# Editing a minibinder against the CarC subunit of caffeyl-CoA reductase

The starting design was an 87-residue minibinder that laid its second helix across a mostly helical site on CarC, a subunit of the caffeyl-CoA reductase-Etf complex from Betaproteobacteria. All structures and binding effects described here were predicted by computation, not measured.

Target sequence, possibly one domain of the protein: MGVLDIFRSSVGAAAIGIGQRALDESVARITTRQLYGKAMSEMDAVRHRIAEMVVQLEGARLLVHRAAWKRDVLKARITLEASMAKMQGTEAAFQVVDAAVQLWGGQGITCGSVVERLYRDVRPMRIYEGASEVHKTIIGRQILRSGV

Starting binder: SLFEILKKAGKKLDLGGLTIYMEDRKDENGEPVIVLTFKDKDGKTVEAVFNDEDETPKYVKAENPVTKVMVLLEALDKIDEWYEEQQ

Predicted structure:
């Protein structure tokens, strides 16, 4: 029975949504905000950070889609895939929101900003590190036992 | 299975700061559905609605994505602890 694996994938998907909100807000900010006399979107350091955020979310999204596809199409157990999706989805969300806070500078830590709220929302996800260790064990066993 | 655990527990499982409820309902077409409700200590809830215990839920609903993540994270953690204690 794999209902817990479905919930694990759902957690991953929801976390990615939080990260996507932070990315969307970051893009909006860097296209209008100026730093050193030019738009932030024109600075390579900012472009590279946005690229890293995009890659993180896309990778996590693919793991969620893989788990969903295997469950819905193959009708198979998704213990490995759900653990990967949950683990990477929550990690990507935290990394992307953290990067967004850094793009806001001092304003990113002010109470009431959208990225400050998102950061407070995702930080407790890291506190569930024990749950992350469980998933590392699940993934490791699946790979070493089944060769996937 | 979680459903079997809930049935044996009288359709309510209290995990210390998180409670899981199981309820039989009917959807808008009168068809039976099973609802699992996860409720944390602050009263935040996630509902998962199933046509069948062996299927993916029709939907998983919460007030917002943060509530969905945080309640389900706690639920998964508490359920894992519960299973370990039953060995």
């Amino acid at each position: 029975m794999g209902v817990l694996d479905i919930f694990r994938s759902s957690v991953g998907a929801a976390a990615i949504g939080i990260g996507q909100r932070a990315l969307d807000e970051s893009v909006a900010r860097i296209t209008t905000r100026q730093l050193y006399g030019k738009a932030m979107s024109e600075m390579d350091a900012v472009r590279h950070r946005i690229a890293e955020m995009v890659v993180q979310l896309e990778g996590a999204r693919l793991l969620v889609h893989r788990a969903a596809w295997k469950r819905d199409v193959l009708k198979a157990r998704i213990t490995l895939e759900a653990s990967m999706a949950k683990m990477q989805g929550t990690e990507a969300a935290f990394q992307v929101v953290d990067a967004a806070v850094q793009l806001w500078g001092g304003q990113g830590i002010t109470c009431g900003s959208v990225v400050e709220r998102l950061y407070r929302d995702v930080r407790p996800m890291r506190i569930y590190e024990g749950a992350s260790e469980v998933h590392k064990t699940i993934i490791g066993r699946q790979i070493l036992r089944s060769g996937v | 299975s979680l459903f079997e655990i809930l049935k044996k527990a009288g359709k309510k499982l209290d995990l210390g700061g998180l409670t899981i409820y199981m309820e039989d309902r009917k959807d808008e077409n009168g068809e039976p559905v099973i609802v699992l409700t996860f409720k944390d200590k602050d009263g935040k809830t996630v509902e998962a609605v199933f046509n069948d215990e062996d299927e993916t839920p029709k939907y998983v609903k919460a007030e917002n994505p943060v509530t969905k993540v945080m309640v389900l994270l706690e639920a998964l953690d508490k359920i894992d602890e519960w299973y370990e204690e039953q060995q």

Along helix 2, binder Val66, Val69, Met70, Leu72, Leu73 and Leu76 covered a largely nonpolar target surface that included Phe7, Val11, Ala14, Ile18, Met125 and Tyr128. Binder Asp80 formed a salt bridge with target Arg8. From the binder's sheet, Phe38 and Ala48 met target Phe7, and Phe50 met target Val3. Each new design was made from the best one so far, the incumbent, and compared with it.

## Helix 2 and strand 3

Under L76V, the interface was predicted to become stronger, and this design became the incumbent. The shorter helix 2 side chain kept target Phe7 and Arg8, gave up Leu4 and reached Lys86, while neighboring binder Asp77 formed a salt bridge to that lysine. The new ion pair may have helped, but other contacts were lost, so the cause was uncertain.

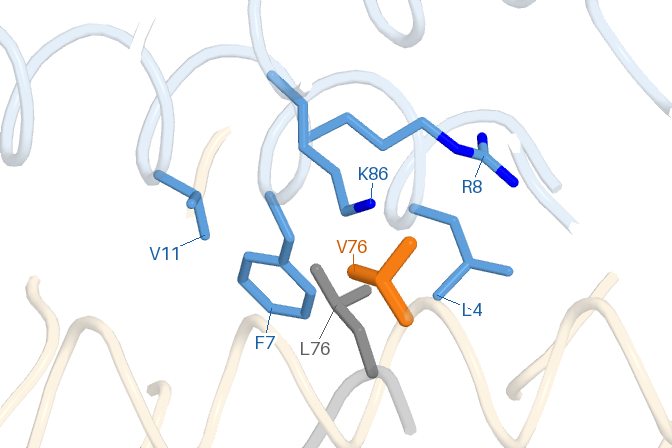
L76V beside target Leu4, Phe7, Arg8, Val11 and Lys86, with the old side chain in gray, the new one in orange and target residues in blue. In every panel, a dashed line is a polar contact in that particular model; the text counts only contacts that most of the models share.

P65D was worth a look because it greatly impaired predicted binding, and it was dropped. Binder Pro65, early in helix 2, had no consistent partner, whereas aspartate lay against target Ile18. Farther along, binder Glu74 lost target Tyr128. A carboxylate beside a hydrocarbon side chain, or the loss of proline's rigidity, may have been costly in this background.

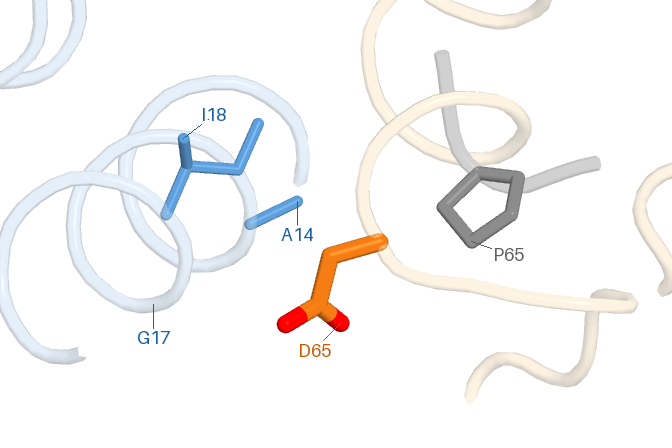
P65D with target Ala14, Gly17 and Ile18.

The outcome of F38L and D80E together was a gain in predicted binding, and both edits entered the incumbent. On strand 3, leucine met target Phe7 as phenylalanine had. On helix 2, glutamate preserved the salt bridge to target Arg8 but shed aspartate's contacts with Val134 and Ile138. Binder Val66, Lys68 and Val69 picked up target Ile18, Ala14 and Ala15, respectively, while the Lys86 salt bridge disappeared. Helix 2 may have settled differently, though neither edit could be credited alone.

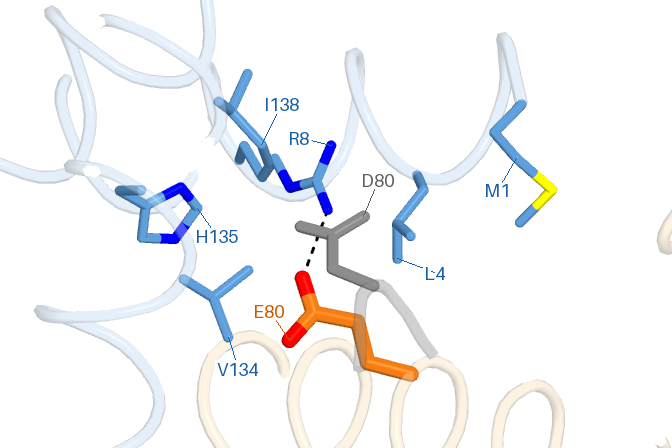
D80E with target Met1, Leu4, Arg8, Val134, His135 and Ile138.

## Along the contact face of helix 2

Under V66E, the modelled interface became weaker, and the incumbent stood. Near the start of the helix, binder Val66 had rested on target Ile18 and Asp121. Glutamate lost the isoleucine and brought its negative charge close to the aspartate. Trading a nonpolar contact for repulsion was the likely cost.

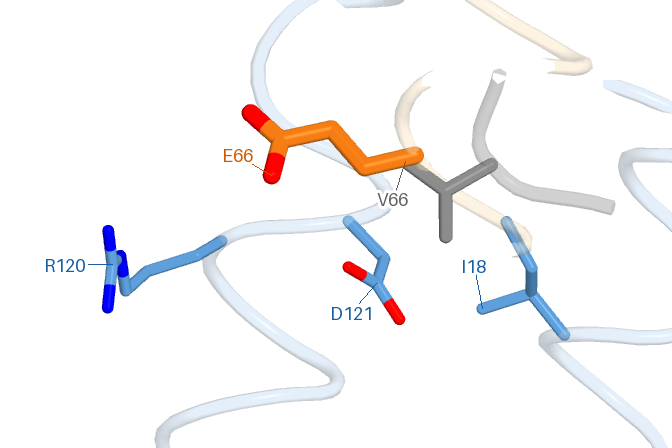
V66E with target Ile18, Arg120 and Asp121.

V76F merited attention because it sharply impaired predicted binding, so valine stayed. The ring retained target Phe7 and Arg8 and added Val11 and Lys86, but left Leu4. Meanwhile, binder Leu72 lost target Ser10, and binder Glu74 lost its hydrogen bond to target Tyr128. A bulky, rigid ring could apparently reach new partners here while disturbing the fit of the surrounding helix.

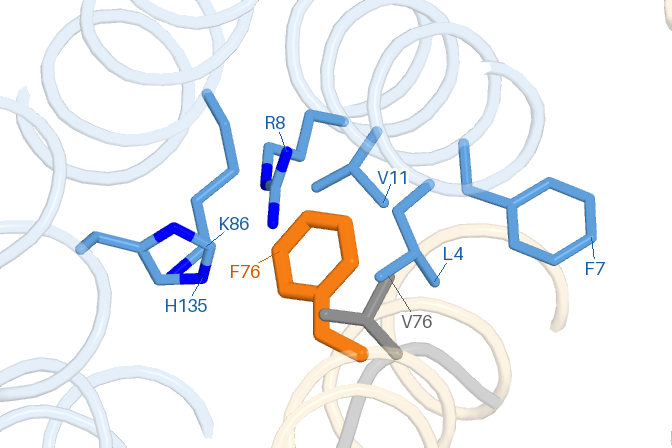
V76F with target Leu4, Phe7, Arg8, Val11, Lys86 and His135.

The outcome of L72M was a large loss of predicted binding, and the edit was discarded. In the middle of helix 2, leucine had fitted against target Phe7, Ser10 and Val11. Methionine kept the first two but missed Val11, and binder Val66 and Val69 lost target Ile18 and Ala15. Both side chains are hydrophobic, which suggested that leucine's branched shape mattered.

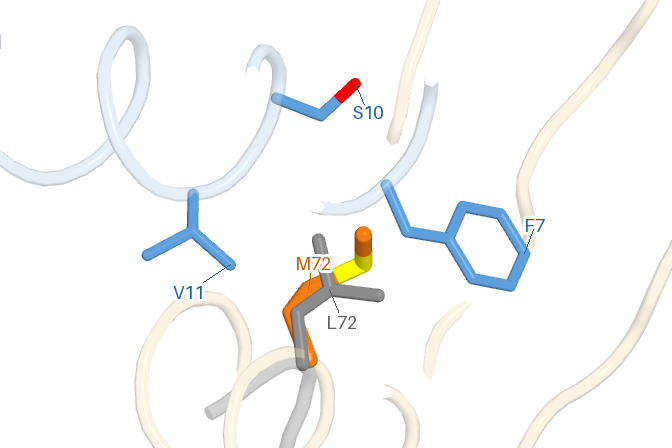
L72M with target Phe7, Ser10 and Val11.

Under F50E and D77T together, the interface was predicted to become far weaker, and neither edit was kept. Binder Phe50 on strand 4 had covered target Val3, and binder Asp77 on helix 2 had touched target Tyr128. The new design could not be placed reliably on the target, so its contacts were unknown. Putting a charge in place of a packing aromatic was a plausible cause, but the two effects could not be separated.

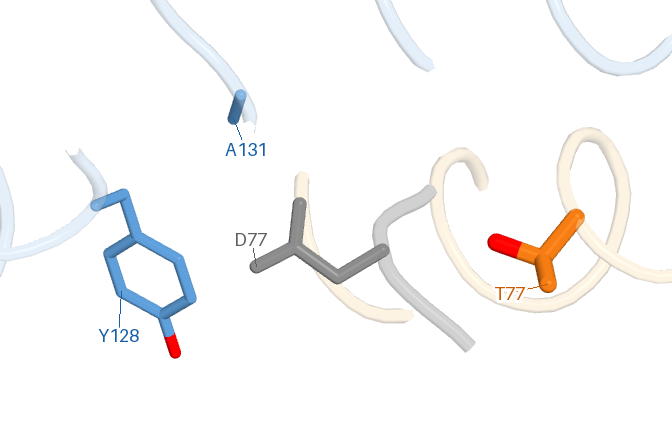
D77T with target Tyr128 and Ala131, the variant overlaid on the earlier design's pose.

V76L was of interest because it improved predicted binding, and the design became the incumbent. The restored leucine held target Leu4, Phe7 and Arg8, as valine had, and also extended to Lys86. This reversed the first edit, but in a binder that now carried Leu38 and Glu80. The preference between the two aliphatic side chains may therefore have depended on the rest of the interface.

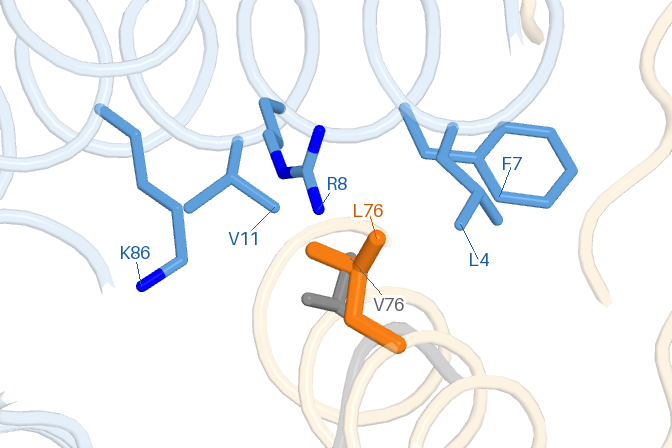
V76L with target Leu4, Phe7, Arg8, Val11 and Lys86.

## Helix 2 near target Ala14 and Tyr128

The outcome of K68L was no real change in predicted binding, and the incumbent kept its lysine. Binder Lys68 had leaned on target Ala14. Leucine did the same and also touched Ser10, but binder Leu72 lost that serine. The contact seemed to have passed from one residue to another with little net benefit.

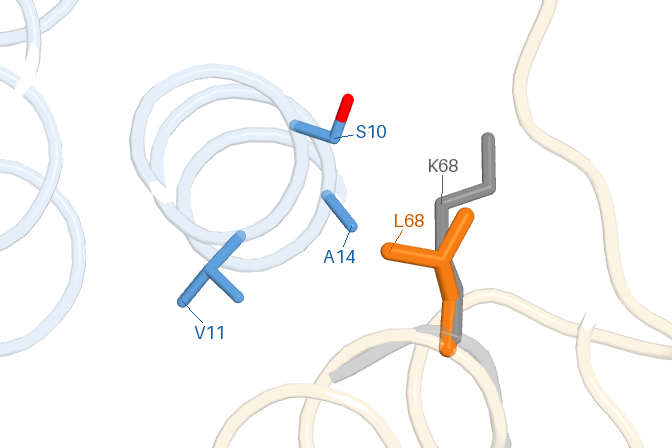
K68L with target Ser10, Val11 and Ala14.

Under P65D and E80D together, the modelled interface became neither stronger nor weaker, and the pair was not adopted. Binder Pro65 had only grazed target Ala14 and Ile18, while aspartate sat more closely against both. Along the helix, the shorter Asp80 lost the salt bridge and hardly reached target Arg8. The effects could have offset each other, or both could have been small. The contacts did not explain why P65D had fared so much worse in the earlier background.

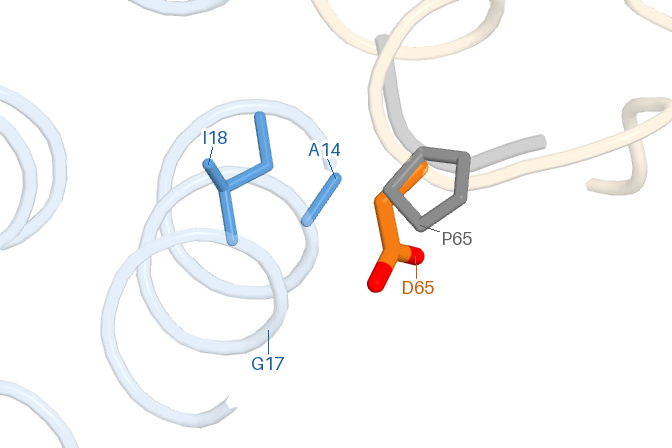
P65D with target Ala14, Gly17 and Ile18.

K68I was worth examining because it did not appreciably move predicted binding, leaving the incumbent in place. Isoleucine met target Ala14 as lysine had, and binder Leu72 again lost target Ser10. The hydrocarbon stem of lysine probably already supplied what this small target side chain could use.

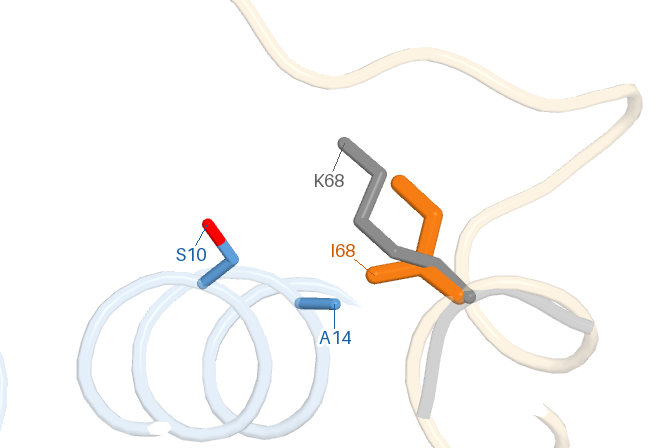
K68I with target Ser10 and Ala14.

The outcome of L73A was a loss of predicted binding, so leucine was retained. From the middle of helix 2, binder Leu73 had spanned target Val11, Met125 and Tyr128, but alanine reached only the tyrosine. Binder Val69 picked up target Val11, apparently without making up for the missing nonpolar volume.

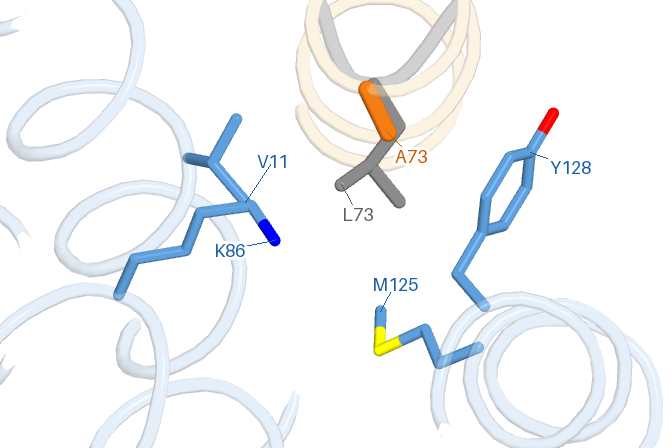
L73A with target Val11, Lys86, Met125 and Tyr128.

Under V66E, now in the Leu76 background, the interface was predicted to become far weaker, and the edit was again rejected. As before, glutamate gave up valine's contact with target Ile18 and sat near the like charge of Asp121. Seeing the same changes in both backgrounds supported the inference that an acid was poorly suited to this spot.

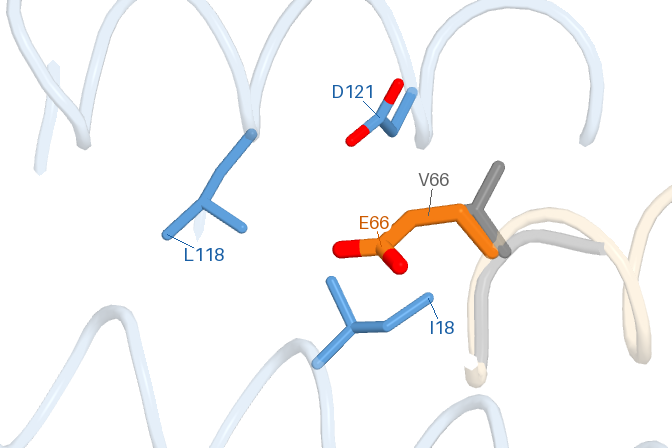
V66E with target Ile18, Leu118 and Asp121.

## Around the target's N-terminal helix

L38Y deserved a look because it severely impaired predicted binding, and it was not carried forward. Binder Leu38 on strand 3 had pressed against target Phe7, while the tyrosine design yielded no dependable binding arrangement. Since phenylalanine had been accommodated here earlier, the ring alone was an unlikely explanation. The added hydroxyl may have been hard to house in nonpolar surroundings, though no contacts were available to check this.

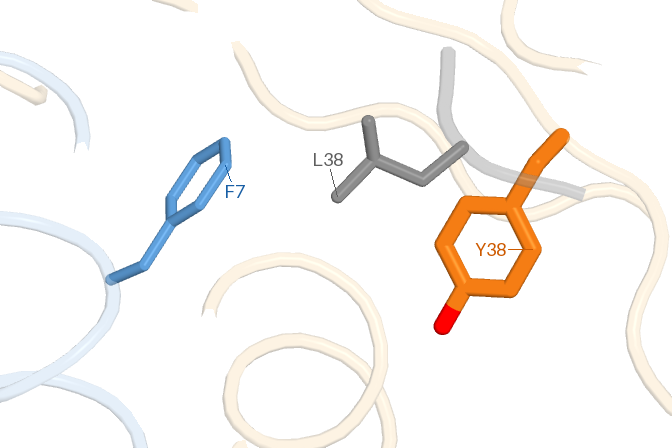
L38Y with target Phe7, the variant overlaid on the earlier design's pose.

The outcome of K68Q was essentially unchanged predicted binding, and the incumbent stood. On helix 2, glutamine kept lysine's contact with target Ala14 and added a hydrogen bond to the backbone of Ser10. Such a bond may gain little when it replaces bonds to water. Charged, polar and aliphatic side chains had now all performed similarly at binder position 68.

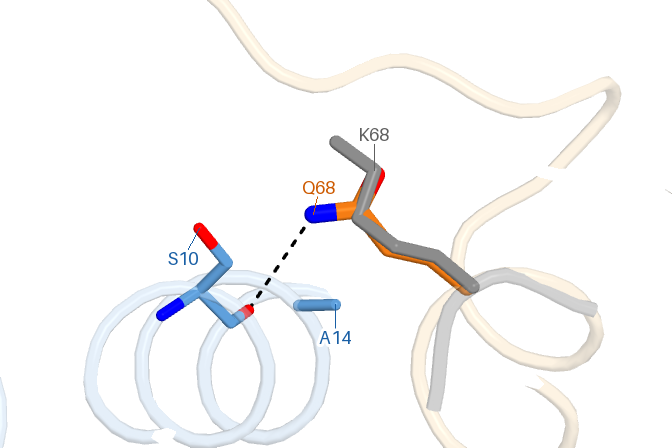
K68Q with target Ser10 and Ala14.

Under L72M, this time alongside Leu76, the modelled interface again became much weaker, and leucine stayed. Methionine once more touched target Phe7 and Ser10 but lost Val11. The changes elsewhere differed from the earlier attempt, with binder Val60 leaving target Ser10 and binder Leu76 leaving target Lys86. The missing Val11 contact was common to both attempts, making it the likelier explanation.

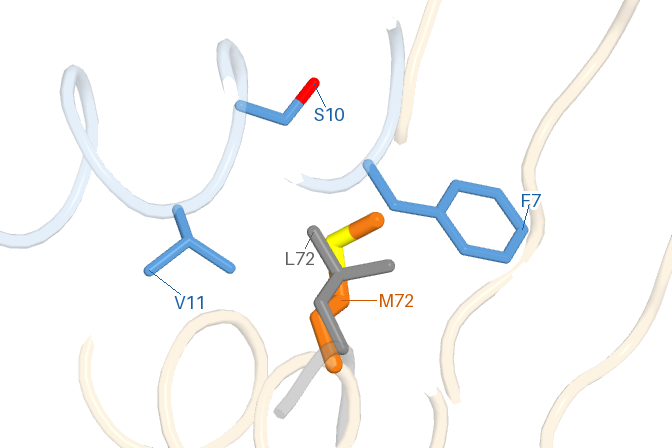
L72M with target Phe7, Ser10 and Val11.

A48L was notable because it impaired predicted binding, and it was set aside. Binder Ala48 on strand 4 had only brushed target Phe7, and leucine made fuller contact. However, binder Phe3 and Phe50 both lost target Val3, and binder Glu55 came near the like charge of target Asp72. The added bulk may have shifted the binder, improving one contact at the expense of others.

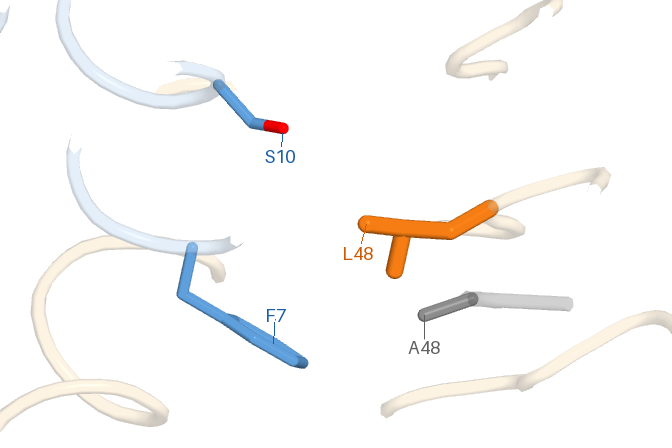
A48L with target Phe7 and Ser10.

The outcome of F3L was no meaningful change in predicted binding, so phenylalanine remained. On helix 1, either side chain rested on target Val3. Binder Leu2 lost that valine, while binder Glu55 gained a backbone hydrogen bond with target Arg71. An aromatic ring did not appear necessary for this contact.

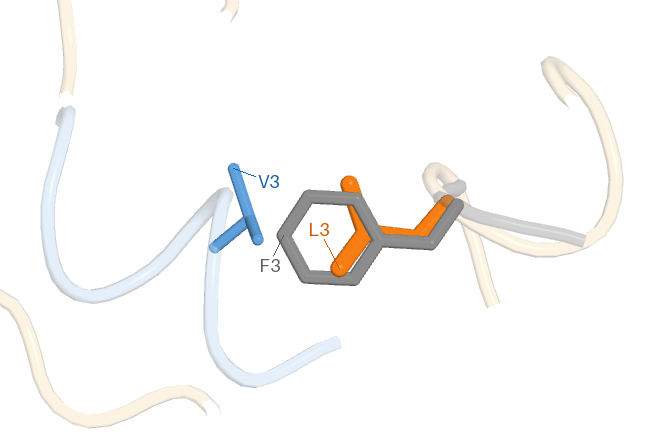
F3L with target Val3.

## What the target favors in a binder

The best design overall was the incumbent produced by V76L. It differed from the start only by F38L and D80E, since position 76 had returned to leucine. Its predicted binding was far better than that of the starting design, and its interface was modelled with confidence.

Final binder: SLFEILKKAGKKLDLGGLTIYMEDRKDENGEPVIVLTLKDKDGKTVEAVFNDEDETPKYVKAENPVTKVMVLLEALDKIEEWYEEQQ

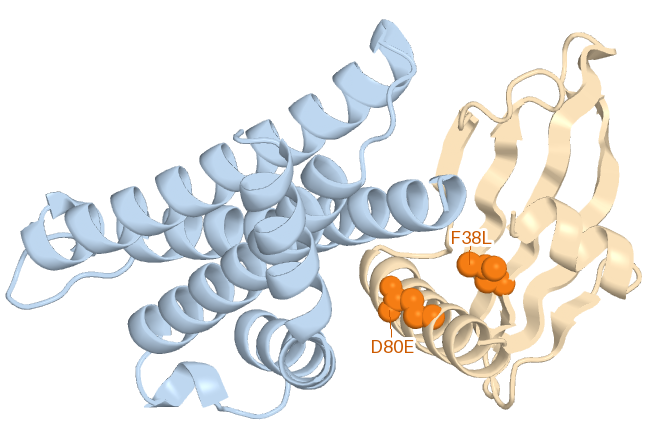
The whole final complex, with the target in pale blue, the binder in pale orange and the side chains that differ from the start as orange spheres.

The predictions favored a closely fitted nonpolar face on binder helix 2. Leu72 covered target Phe7, Ser10 and Val11, Leu73 joined target Val11 to Met125 and Tyr128, and Val66 met target Ile18. Position 76 suited a branched aliphatic side chain against target Leu4, Phe7 and Arg8, with leucine preferred in the final background. Binder Val69 and Met70 completed this face but were never edited.

Beside the helix, the favored arrangement had binder Leu38 on target Phe7, a small residue at position 48 and Phe50 over target Val3. Binder Glu80 paired with target Arg8, although the separate contributions of Leu38, Phe50 and Glu80 to predicted binding were not isolated. Binder position 68 tolerated varied chemistry, and position 3 accepted either hydrophobic residue tried.

The predictions argued against an acid at binder position 66 near target Asp121, methionine at 72, alanine at 73, phenylalanine at 76, tyrosine at 38 and leucine at 48. Aspartate at 65 was a risk that varied with the background. Overall, they favored side chains whose size and shape preserved the surrounding packing, and an added contact often brought no benefit.